Our target is competence damage-inducible protein A from Lactobacillaceae, or possibly one domain of it. The site spans a stretch of strand, the helices around it and a nearby loop, and the binder is a nanobody.

Here is the target: MDIPTLAKYLAKRKLTLTSAESLTSGTFQSQLAATPQASQIYPGGFITYATTAKTKLLGVPAALIAKYGVVSPEVAKSMAQQARKIAGTDFALAFTGVAGPDKLEGVMVGTVCIGLANPETTLAKTYYFPGEPESVMTQSCQAGIDLLVQYLQKY

And here is the starting design: EVQLVESGGGVVQPGGSLRLSCAASGFTISDYLLYWYRQAAGIERELIASIAPNGGTSYVDSVKGRFTISRDNSENTMYLQMNSLRAEDTGLYYCTAILLYTETSDSGDARYWGQGTLVTVSS

The two are predicted to dock like this:
């Protein structure tokens, strides 16, 4: 499924979506905002590029980040959960990882954790994406869509 | 049953060396992101090194050049070679594994942890 199709699906069902984006830097939500359905399905989102922004803007516990690292399934779940709560949406996606050229010490470039907060569940999935930074970001956005689609029909 | 068992810790003088092992059972490490963490007394766990399925590695600056993470898929074991040890390296060392491309649940079952192996650097 692509973004235009996802936006039509959400709009038809009167469902809403936000995102909390670190490595993707708003790439996912800017694509969502560019759809004709944006005002119905997308109230806004979060770009939490820096570690401290995850706590300050989303309320991700600093202790959680310290324990598991900022690129972890645990932090991705918290980012998605907090984004969904604050934005008041039906779903939220979260993207935290390392695309390069910026490094994160101790974390392999290409490591991406994607969180999904559904109305009843929150989960995460960890990926290793090869390629240049832009390719890592593109693969991350598509993987986020694919993860959400697996759960959409349950709602 | 899935287990990770750390070993190789001990007491060592500053400047000394240790080699830690993390033996996996119940799963094959080849498809996992593998990590070493350490925890000093009264401090949160900190990530120190990682190794990807393709063999790529990453380190925090405080251990870079002194520590080497490696794995042996045939022994189903990850290693941490620690050289030029310092007092600040003292702590419990944990290994952990995250399965790629597999969902976690709300229960927080994102990865497996061992019980840790103690490294003490003292003169």

Numbering is sequential along each chain, with no antibody scheme. Every structure and binding outcome here comes from prediction, not measurement. Each trial makes swaps in the parent, our best binder so far.

## Trial 1

We begin in CDR3 with T102R, S105P and D106S. T102 grazes target K125, D106 grazes target L123, and S105 has no steady partner. The set is predicted to be highly unfavorable for binding. No reliable pose emerges; proline may constrain the loop, but we cannot single it out.

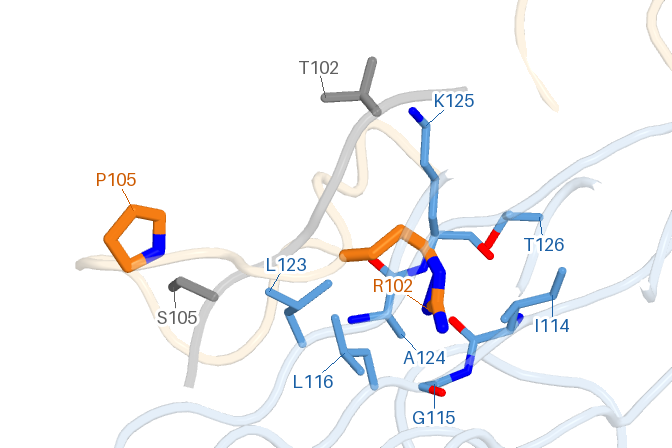
T102R and S105P overlaid on the parent's pose near target L123 to T126, with old side chains gray, new ones orange and target residues blue. Throughout, dashed lines are the polar contacts of just the one model drawn; some don't hold up in repeat predictions, and the text doesn't count them.

## Trial 2

S58T changes a CDR2 serine that lies against target G106, V107 and M108, hydrogen-bonding to the backbone of the first two. The substitution sharply reduces predicted affinity. The binder cannot be confidently placed, which suggests little room for threonine's extra methyl group.

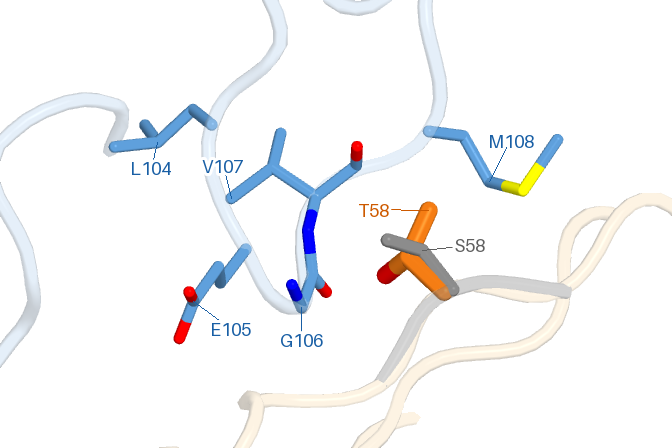
S58T overlaid on the parent's pose, beside target G106, V107 and M108.

## Trial 3

Now take L99I and L100R in CDR3. L99 brushes target T126, while L100 rests on target T126, Y127 and Y128. Against the parent, modelled binding is far weaker. The pose is uncertain, but a charged side chain may suit this aromatic patch poorly.

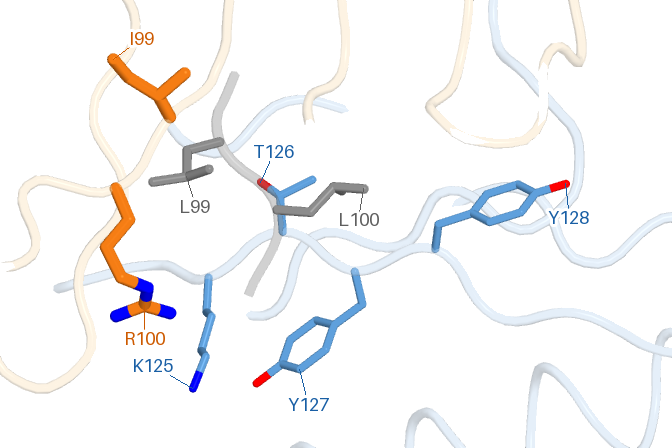
L99I and L100R overlaid on the parent's pose, along target K125 to Y128.

## Trial 4

Y59F comes with T104N. In CDR2, Y59 shares a backbone hydrogen bond with target G106; in CDR3, T104 has no regular contact. The expected effect is that binding gets weaker. Phenylalanine could make the same bond, and without a dependable pose the loss goes unexplained.

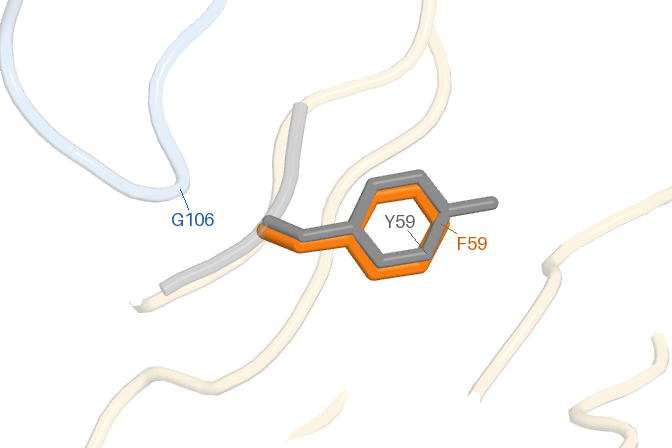
Y59F overlaid on the parent's pose, beside target G106.

## Trial 5

T102I alone replaces the threonine that grazes target K125. It is computed to be unfavorable for binding. No clear pose results, and so faint an original contact offers little explanation.

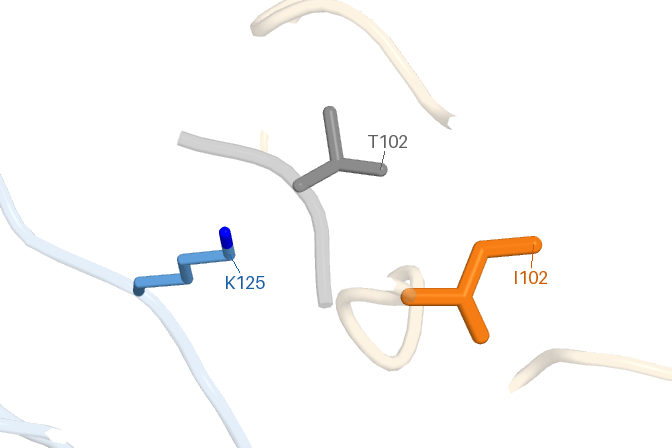
T102I overlaid on the parent's pose, near target K125.

## Trial 6

D106S, by itself this time, removes the aspartate that skims target L123. The substitution reduces predicted affinity and leaves the placement uncertain. Perhaps the negative charge complements nearby target K77.

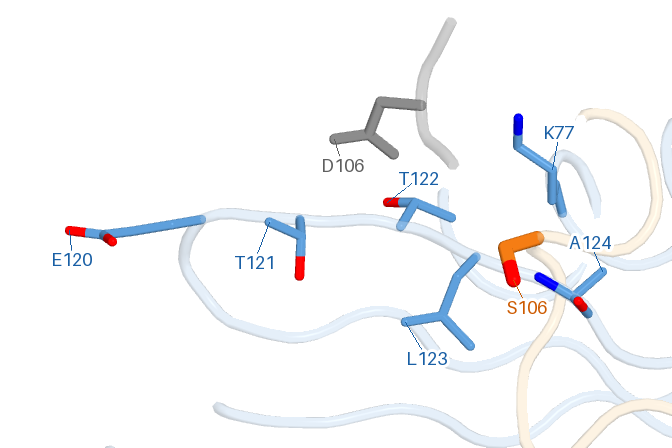
D106S overlaid on the parent's pose, near target K77 and L123.

## Trial 7

Consider L100Y with R111N. L100 sits on the target's aromatic patch, and R111, also in CDR3, forms a salt bridge with target E74. Compared with the parent, predicted binding is much weaker. There is no convincing pose. Asparagine cannot keep the salt bridge and tyrosine may be too bulky, so either could be responsible.

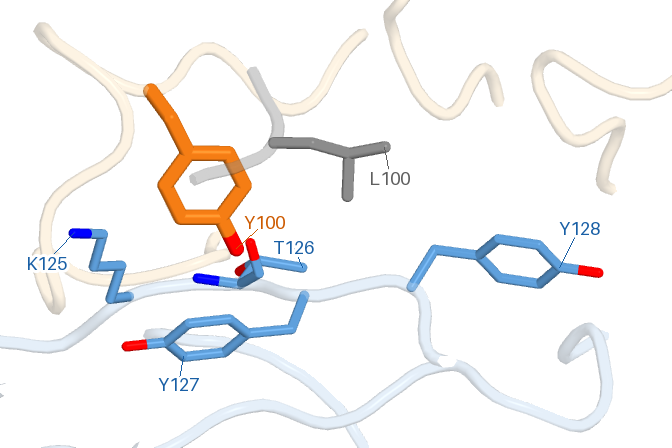
L100Y overlaid on the parent's pose, against target T126, Y127 and Y128.

## Trial 8

Next come N54D, S58A and G108K. N54 in CDR2 brushes target Y128, S58 hydrogen-bonds to the target loop, and G108 in CDR3 has no steady partner. The expected effect is that binding gets stronger, and this becomes the parent.

D54 now lies against target Y128 and hydrogen-bonds to it, and binder A52 settles there too. A58 stays against the loop without serine's hydrogen bonds, suggesting that smallness matters more than the hydroxyl. Binder K108 finds no partner. The closer hold on target Y128 may explain the gain, though no swap is isolated.

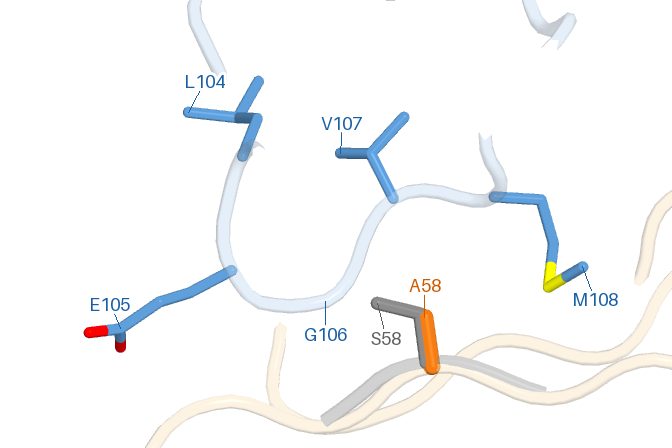
S58A beside target G106, V107 and M108.

## Trial 9

S105I replaces a serine in glancing contact with target K77 and T121 to L123. It is predicted to be favorable for binding, and we carry it forward. Isoleucine rests on target T121 and L123, while its backbone hydrogen-bonds to target K77. The added nonpolar surface probably anchors this part of CDR3.

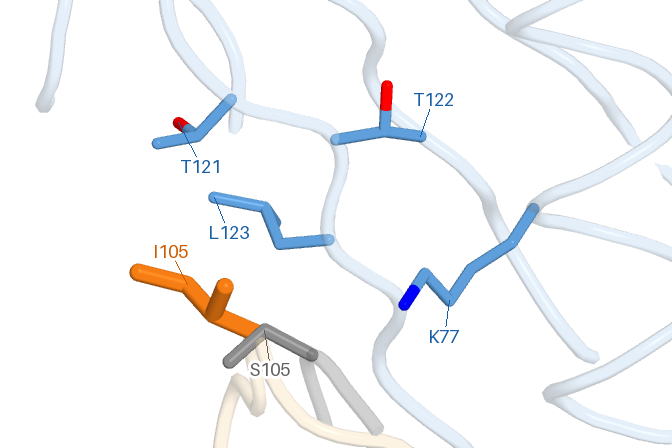
S105I among target K77, T121, T122 and L123.

## Trial 10

Here we have Y35D, L100A and R111G. Y35 in CDR1 grazes target T111, L100 covers the aromatic patch, and R111 leans on target Y68 and pairs with target E74. These substitutions greatly reduce modelled affinity. No trustworthy pose remains, plausibly because nonpolar packing and a salt bridge go together.

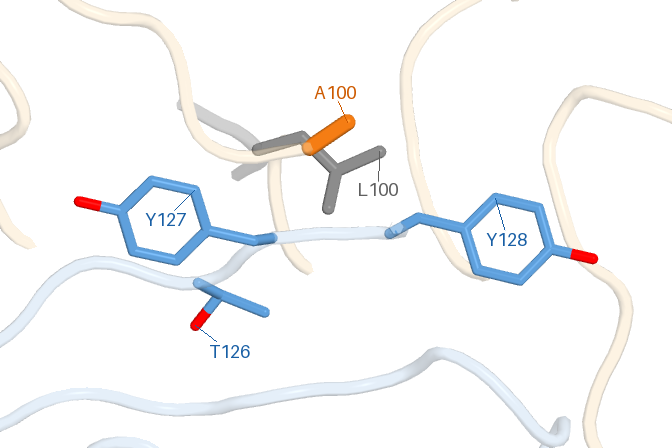
L100A overlaid on the parent's pose, facing target T126, Y127 and Y128.

## Trial 11

I98S is paired with T104M. I98 in CDR3 nestles against target P73 and T126, and in this parent T104 shares a backbone hydrogen bond with target A124. Relative to the parent, computed binding is far weaker. The pose is unresolved. Small, polar serine probably cannot replace isoleucine's packing, although methionine may contribute to the loss.

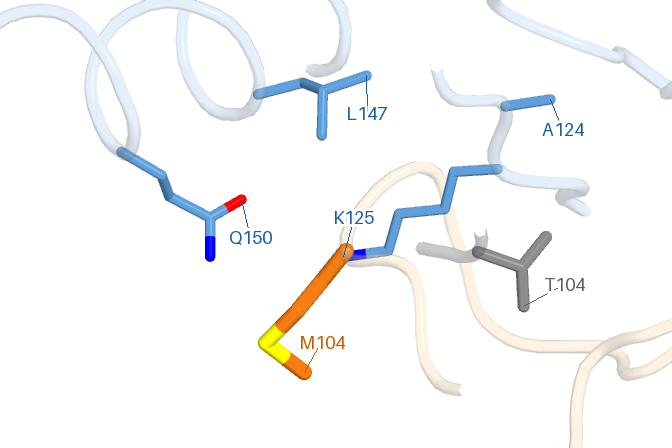
T104M overlaid on the parent's pose, near target A124, K125, L147 and Q150.

## Trial 12

Back in CDR2, we try S50Q and A58Y. S50 hydrogen-bonds to the backbone of target G106, and A58 lies against the same loop. Binding is expected to get much weaker. We have no reliable pose, but both side chains grow, so crowding is a reasonable inference.

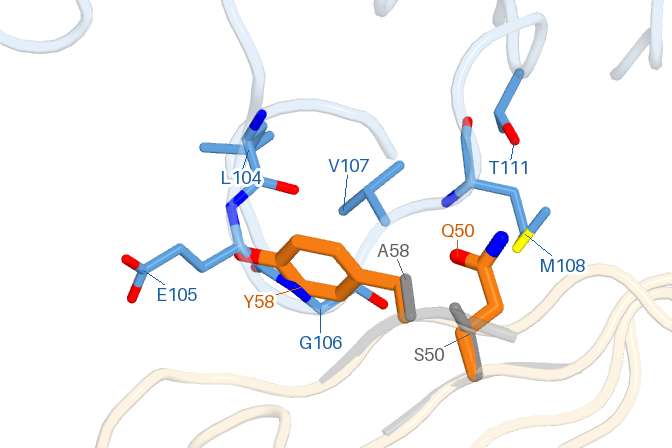
S50Q and A58Y overlaid on the parent's pose, beside target L104 to M108.

## Trial 13

G56F replaces a CDR2 glycine that just reaches target M108. It is predicted to be strongly unfavorable for binding. The new ring does lie against that methionine, so the contacts don't explain the loss. Possibly CDR2 needs a backbone shape that glycine adopts more easily.

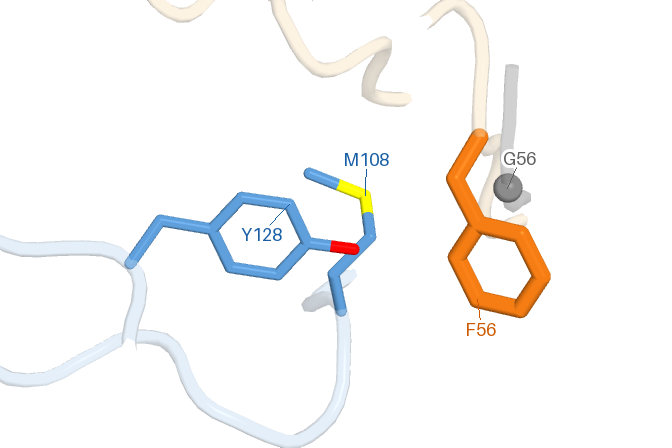
G56F near target M108 and Y128.

## Trial 14

Now L99Q joins T104V. L99 brushes target T126, and T104 has its backbone bond to target A124. The substitutions enhance predicted affinity, giving us a new parent.

Both positions keep their contacts; the changes lie elsewhere. Binder E103 trades a salt bridge with target K125 for a hydrogen bond to target Y151, and binder S107 gains one to target K77. Meanwhile, binder A52 leaves target M108, and binder K64 nears the like-charged target K103. CDR3 may be settling more comfortably, through either swap or both.

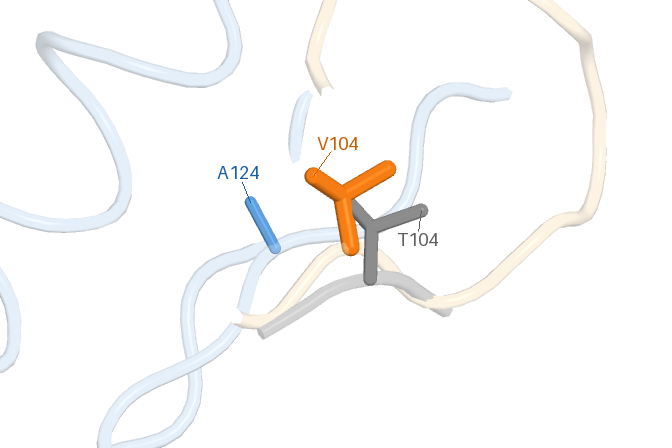
T104V beside target A124.

## Trial 15

Take T57A with L100F. T57 in CDR2 skims target M108, and L100 rests on target T126 to Y128. Against the parent, modelled binding is far weaker. Both new residues keep those contacts, and binder Y37 gains a hydrogen bond to target Y68, but binder I105 and S107 lose theirs to target K77. The larger ring may displace CDR3, though T57A could share the blame.

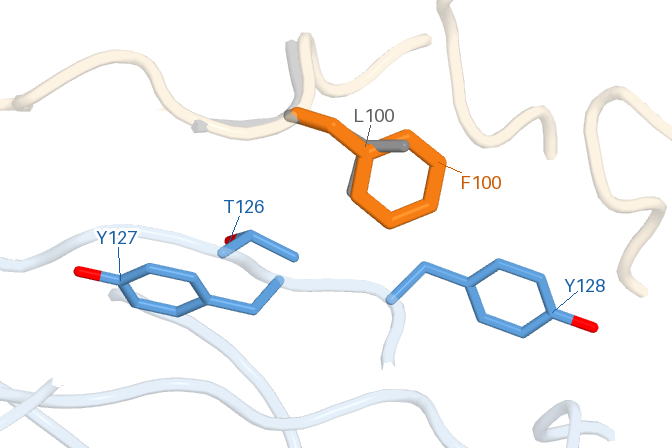
L100F against target T126, Y127 and Y128.

## Trial 16

V104T and I105S restore two starting residues. V104 bonds to the backbone of target A124, while I105 engages target K77 and L123. The expected effect is that binding gets much weaker. Neither position keeps a steady contact, and binder E103 loses target L123, L147 and Y151, although binder A52 regains target M108. The nonpolar pair seems to hold this whole segment in place.

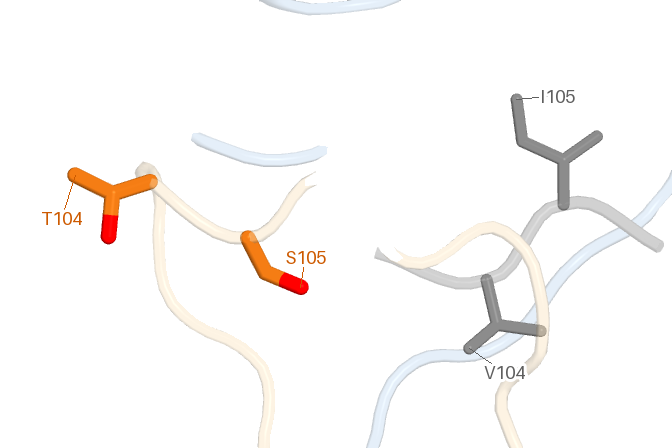
V104T and I105S, with the parent overlaid on the new pose and no target residue close enough to draw.

## Trial 17

T102Y comes with S107D. T102 lightly touches target A124 to T126, and S107 hydrogen-bonds to target K77. The pair is predicted to be roughly neutral for binding, so the parent stays. Y102 remains peripheral, and D107 forms a salt bridge with target K77, but binder Y59 loses its backbone bond to target G106. Gain and loss may cancel.

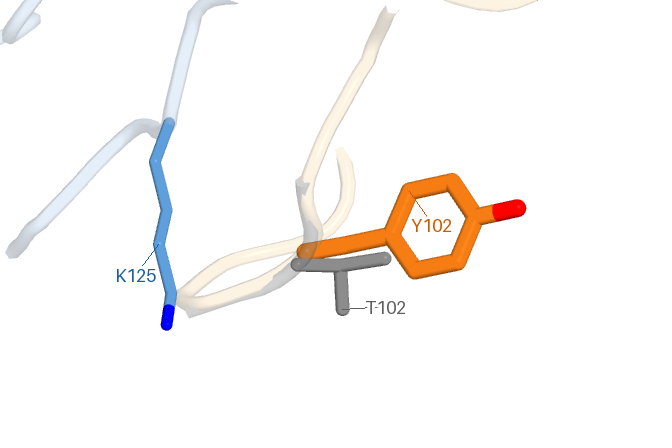
T102Y near target K125.

## Trial 18

Y35E and T57V change residues that graze target T111 and M108, respectively. The substitutions reduce predicted affinity. E35 has no steady partner and V57 keeps its faint contact, which leaves the cause unclear.

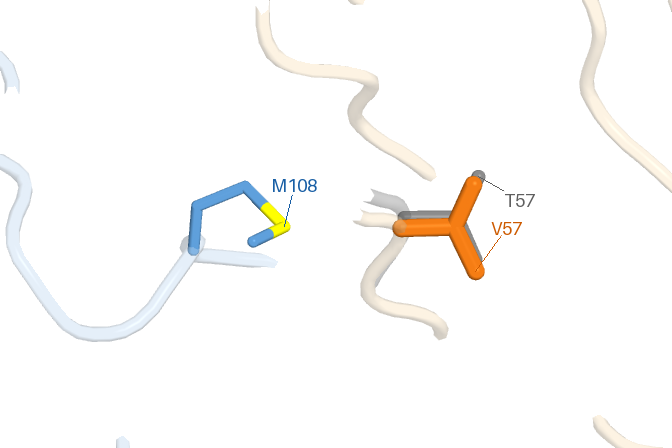
T57V near target M108.

## The design and its interface

Our best design comes from trial 14. It carries N54D, S58A, L99Q, T104V, S105I and G108K, and is predicted to bind far better than the start, with a confidently modelled interface.

Here is its sequence: EVQLVESGGGVVQPGGSLRLSCAASGFTISDYLLYWYRQAAGIERELIASIAPDGGTAYVDSVKGRFTISRDNSENTMYLQMNSLRAEDTGLYYCTAIQLYTEVIDSKDARYWGQGTLVTVSS

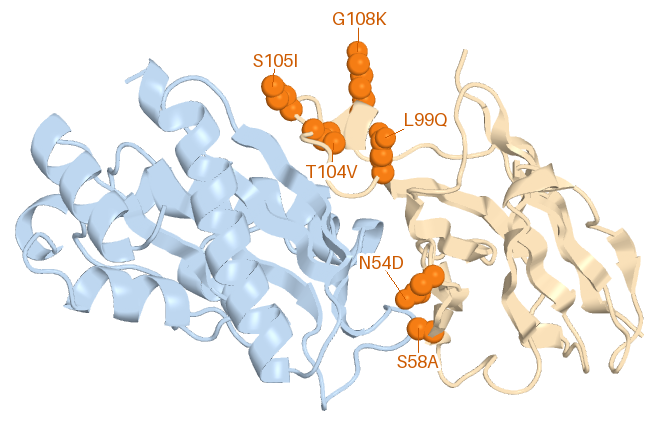
The whole final complex, with the target pale blue, the binder pale orange and side chains that differ from the start as orange spheres.

So what does this target want? Along its strand, the predictions favor backbone hydrogen bonds from binder Y101 and V104 to target T126 and A124, supported by aliphatic side chains at binder 98, 100, 104 and 105. Isoleucine at 105 is the only gain traced to a single swap. Around these, the favored design has polar partners: binder R111 for target E74, binder S107 for target K77, binder E103 for target Y151, and binder D54 for target Y128.

Against the target loop, the predictions favor small binder residues: serine at 50, glycine at 56 and alanine at 58. They argue against added bulk there, and against T102I or D106S. They also discourage replacing binder I98, L100 or R111, though that evidence comes entirely from combined swaps.